Scientist: The target is a nucleotidyltransferase domain-containing protein from the TACK group, possibly just one domain of it. The binding site is a mostly helical surface near its C-terminus, and the binder is a 78-residue minibinder.

Target sequence: MKISYHRVSVEDVSRKLREILSGIAGVKIAVLFGSVLRRNIVRDLDVGIVMEPEPDLKELIKVSNAIEDELGIPVDLVPLRRTPPKLRLKALSSGRRLVVRDQMLYAFLLSEALSETVDVDLKLKYMHAKF

Starting design: PQELLEDFQRRFVAALEALEDGPEEAALELMKSFYNEFVNTLNDRYPGIDNNEFVDLAIEFLLFMIRKFDELIRRRRQ

Colleague: The binder meets that surface with its second and third helices. All structures and effects on binding here are computed predictions, not measurements.

Scientist: With the starting design as the parent, what do binder mutations E25W, N36K and L63H do?

Colleague: They are predicted to impair binding severely. W25 trades a hydrogen bond to target Y126 for contact with L122, K36 loses a faint touch on S111, and H63 still just grazes S93. Binder L28 gains target L122, but binder L62 and I66 lose L110 and L114, respectively. That lost hydrophobic packing may matter, though no single mutation can be blamed.

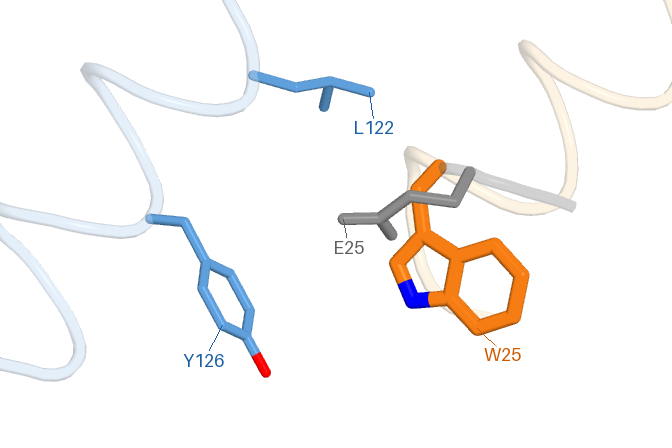
E25W beside target L122 and Y126, with the old side chain gray, the new one orange and target residues blue. The close-ups each come from a single predicted structure, whose polar contacts are dashed; a bond that most other predictions lack is treated as absent in the text.

Scientist: What about L62M, in helix 3?

Colleague: It is predicted to be harmless, with no real gain, so the parent stays. Methionine, similarly hydrophobic but more flexible, keeps leucine's contacts with target L110 and L114, while binder I59 also reaches L110.

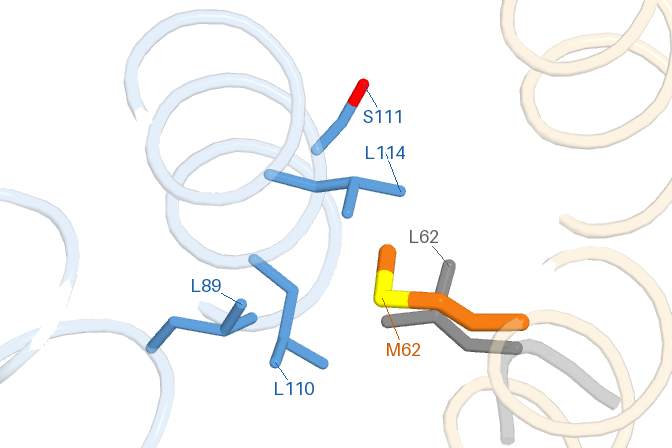
L62M with target L110, S111 and L114.

Scientist: And E25F, L28I and N52D together?

Colleague: The calculation disfavors them. I28 still rests against target V118, and D52 turns a hydrogen bond with R97 into a salt bridge. F25 gives up the bond to Y126 with nothing in return, a possible cost that isn't isolated here.

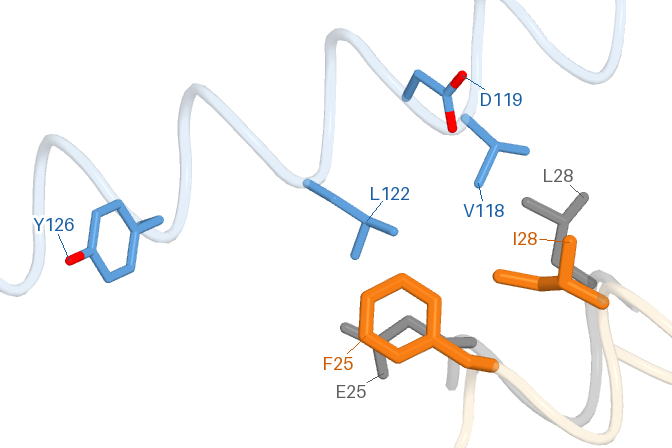
L28I and E25F near target V118, L122 and Y126.

Scientist: How does V55E, in helix 3, fare?

Colleague: It is predicted to be very harmful. Valine nestles against target R97 and Y106, whereas with glutamate the binder cannot be placed reliably. Despite the nearby arginine, burying a carboxylate there probably costs too much.

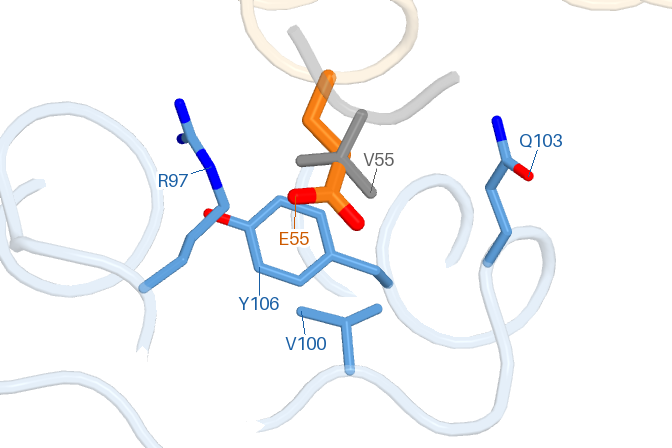
V55E among target R97, V100, Q103 and Y106.

Scientist: What happens with K32F, in helix 2?

Colleague: It is predicted to improve binding, and this design becomes the parent. Lysine only brushes target S115, while phenylalanine lies against both L114 and S115. The ring plausibly covers nonpolar surface that the charged side chain leaves unused.

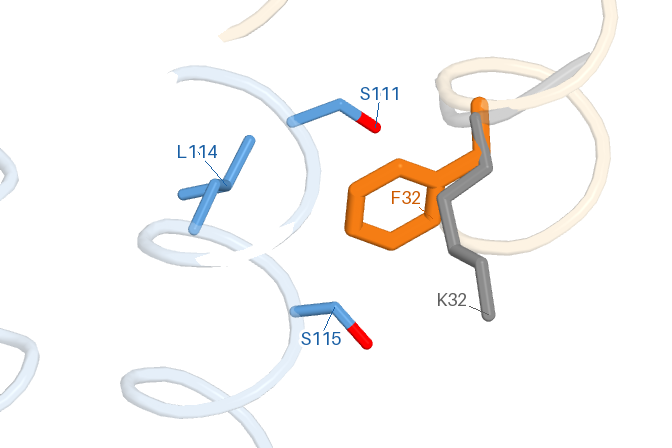
K32F facing target S111, L114 and S115.

Scientist: Suppose that parent takes E24I, M31L and L62R.

Colleague: Then it is predicted to bind much more weakly. I24 loses glutamate's marginal contacts with target L122 and K125, and L31 skims L114 as methionine does. R62 keeps L114 and hydrogen-bonds to S93, but leaves L110. A charge in this hydrophobic patch is a likely cause, although the other mutations may contribute.

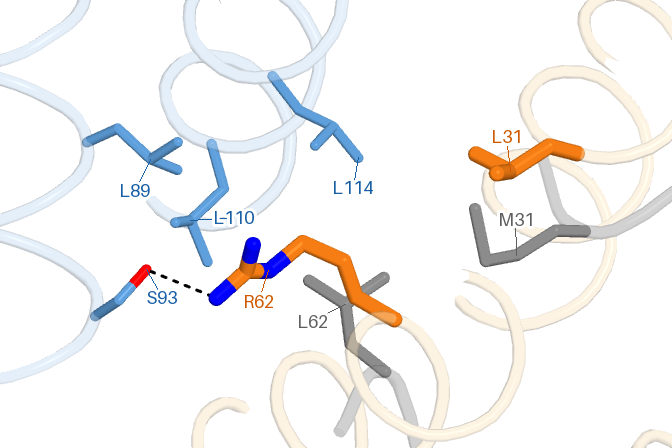
L62R and M31L around target S93, L110 and L114.

Scientist: What does Y35F do in helix 2?

Colleague: The calculation is essentially indifferent, and the parent is unchanged. Removing the hydroxyl ends a hydrogen bond to the backbone of target A107, but the ring still sits against A107 and S111. The packing seems to matter more than the bond.

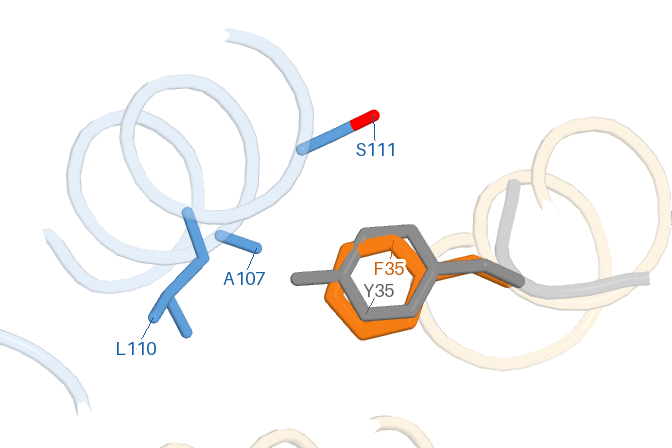
Y35F next to target A107, L110 and S111.

Scientist: And adding a hydroxyl in helix 3, with F54Y?

Colleague: That is strongly disfavored by the calculation. Tyrosine keeps phenylalanine's contacts with target Q103 and M104 and adds A107, but binder N43 loses its hydrogen bond to Q103. The spot may be too snug for an extra polar group.

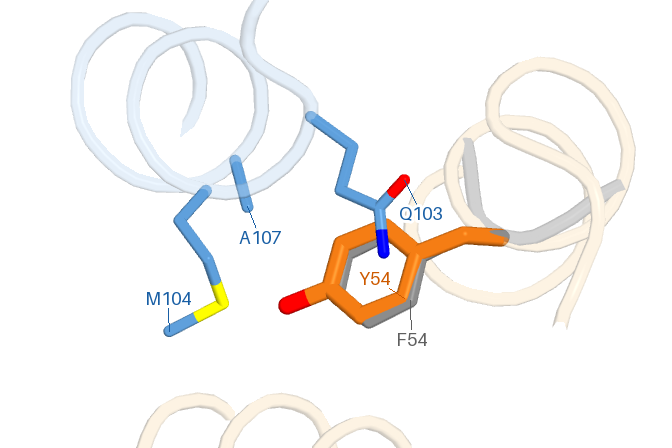
F54Y with target Q103, M104 and A107.

Scientist: What about combining L28Q, D50N and F54K?

Colleague: The combination is predicted to be very harmful. In the parent, L28 meets target V118, loop residue D50 grazes Q103, and F54 covers Q103 and M104. The mutant has no dependable binding arrangement. Making two hydrophobic contact residues polar could explain that, but their shares are unknown.

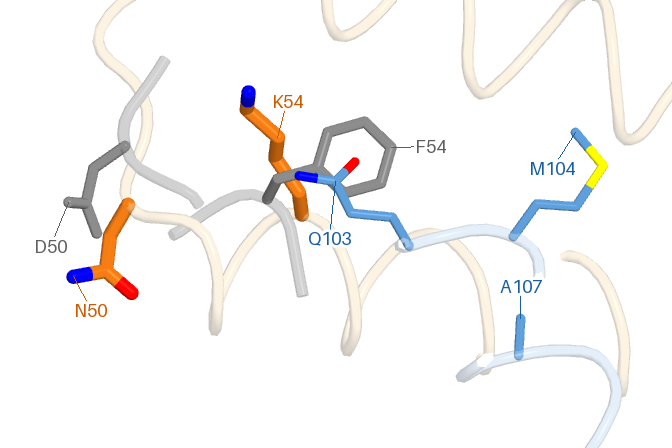
F54K and D50N near target Q103, M104 and A107.

Scientist: How do F32Y, Y35F and V55T fare?

Colleague: Together they are predicted to impair binding greatly. Y32 leaves target L114 and S115 for S111, F35 loses its backbone bond but adds L110, and T55 keeps valine's contacts while hydrogen-bonding to R97. Binder L28 gains target L122 and binder N36 bonds to S111, but binder N51 loses its packing against V100, and binder N52 its bond to R97. Since Y35F alone changes little, I suspect the new hydroxyls at 32 and 55.

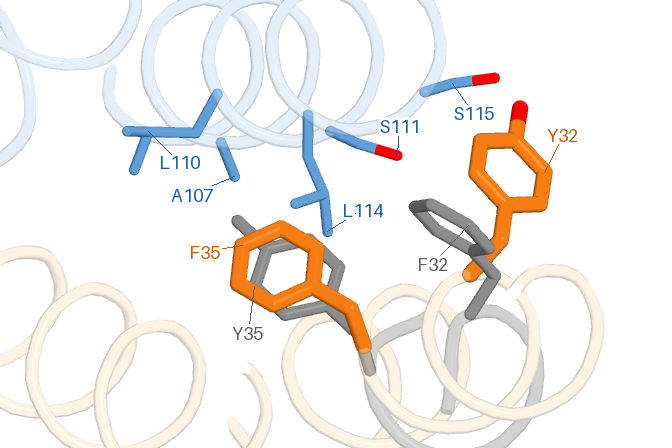
Y35F and F32Y along target A107, S111, L114 and S115.

Scientist: What does F32I do on its own?

Colleague: That design is predicted to bind more weakly. Isoleucine retains target L114 but not S115. It is shorter and branched, so it probably cannot cover the same surface as the flat ring.

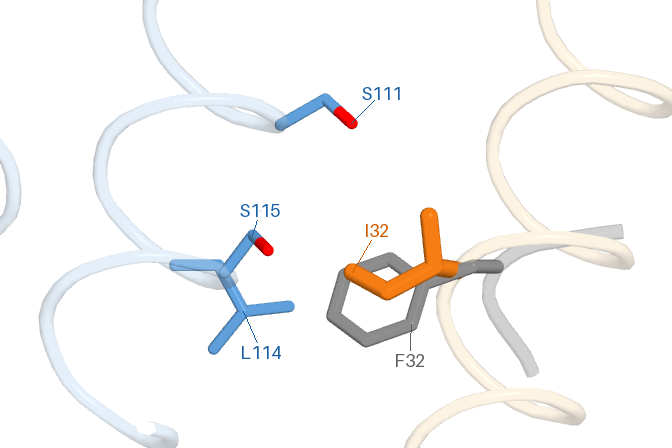
F32I beside target S111, L114 and S115.

Scientist: What about L62M, L63R and I66V, all in helix 3?

Colleague: They are predicted to be helpful, and all three carry into the new parent. M62 keeps target L110 and L114 and adds S111 and F131. Where L63 has no lasting contact, R63 hydrogen-bonds to S94 and the S93 backbone and leans against F131. V66 keeps L114 and also meets F131, while binder F69 gains M127. Drawing in the target's C-terminal tail may explain the gain. L62M alone changes little in the starting design, and the credit here belongs to the set.

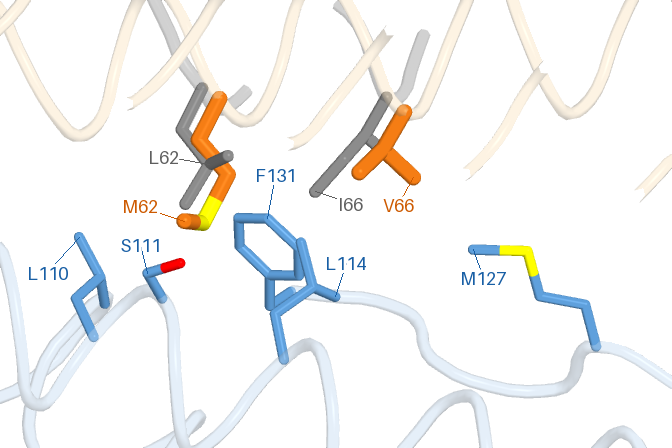
L62M and I66V with target L110, L114, M127 and F131.

Scientist: From there, what do L28P, N43K and F69I do?

Colleague: They are predicted to be harmful. P28 still touches target V118, though proline tends to strain a helix. K43 keeps the hydrogen bond to Q103 but shifts its packing from M104 to Q103, and I69 loses M127. New contacts from binder M31 to L114 and binder N51 to Q103 apparently don't compensate, and the cause can't be narrowed to one mutation.

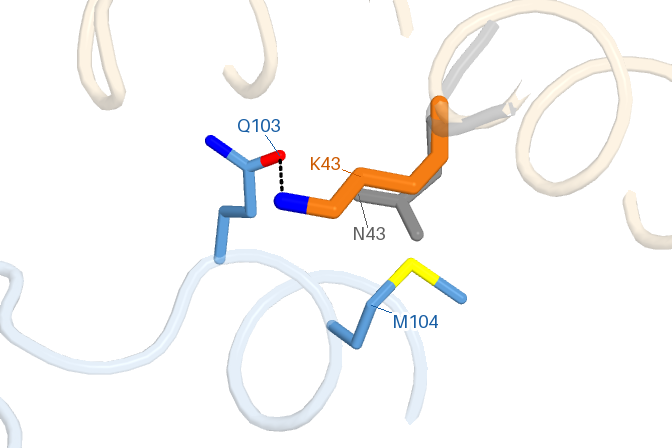
N43K next to target Q103 and M104.

Scientist: And L28K, in helix 2?

Colleague: It is predicted to be harmless but no better, so the parent keeps leucine. Lysine's hydrocarbon stem preserves the contact with target V118, and its tip forms a salt bridge with D119. Binder F32 and R77 also reach S111 and K125, respectively. The contacts don't explain why these additions bring no gain.

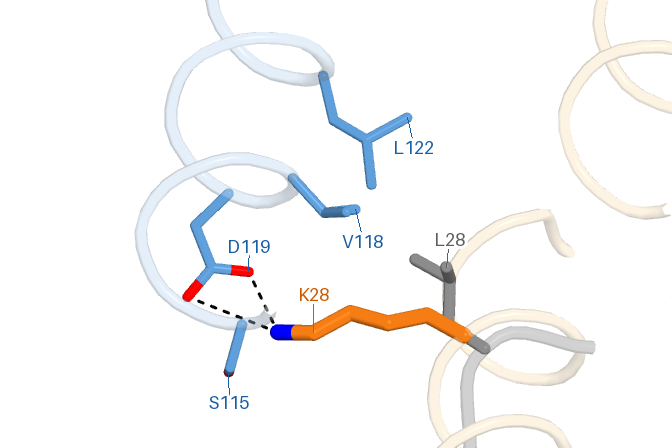
L28K near target V118, D119 and L122.

Scientist: What happens with F54I?

Colleague: The calculation heavily disfavors it. With the ring gone from target Q103 and M104, no trustworthy placement of the binder emerges. Isoleucine is hydrophobic too, so shape appears to matter here as well.

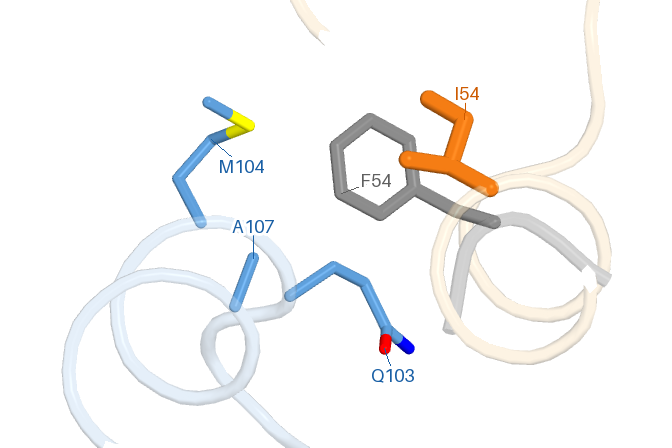
F54I facing target Q103, M104 and A107.

Scientist: And F54H?

Colleague: It is predicted to bind far more weakly. The smaller, more polar ring keeps target Q103 but loses M104. The binder shifts, and its M62, R63 and V66 all lose target F131. This suggests that F54 helps seat the whole helix.

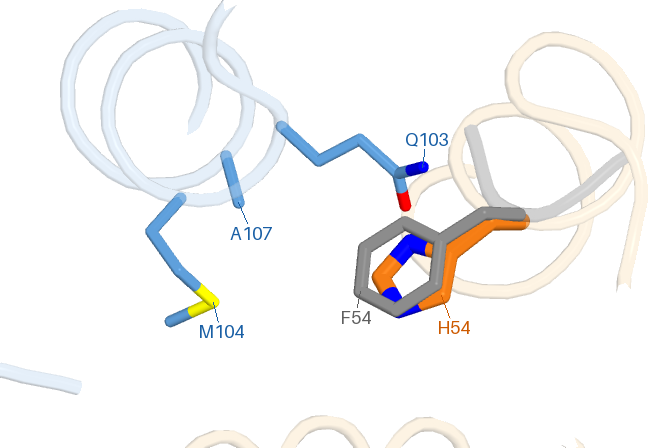
F54H with target Q103, M104 and A107.

Scientist: Which design comes out best overall?

Colleague: The one carrying K32F, L62M, L63R and I66V. It is predicted to bind much more tightly than the starting design, and its interface is modelled with confidence.

Final design: PQELLEDFQRRFVAALEALEDGPEEAALELMFSFYNEFVNTLNDRYPGIDNNEFVDLAIEFMRFMVRKFDELIRRRRQ

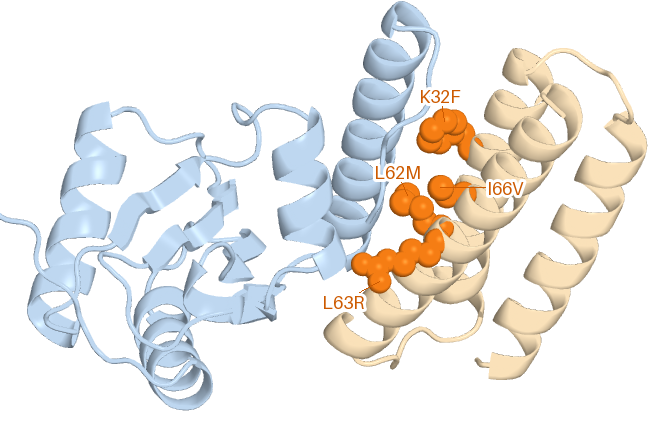
The whole final complex, with the target pale blue, the binder pale orange and side chains that differ from the start as orange spheres.

Scientist: So what does this target want from a binder?

Colleague: The predictions favor a nonpolar core. They want phenylalanine at binder position 54, against target Q103 and M104, and valine at 55, against R97 and Y106. Phenylalanine at 32 suits L114 and S115, while tyrosine or phenylalanine serves at 35, over A107 and S111. M62, R63 and V66 are favored as a group around target F131, with F69 reaching M127.

Binder N43, N51, N52 and D56 supply polar contacts to target Q103, the V100 backbone and R97, though none is tested alone. Position 28 accepts leucine or lysine against V118.

The predictions argue against tyrosine, isoleucine or histidine at 54, glutamate at 55 and isoleucine at 32. Less certainly, they disfavor a charge at 54 or 62 and hydroxyls at 32 or 55. Here they seem to reward a close nonpolar fit more reliably than an extra hydrogen bond or salt bridge.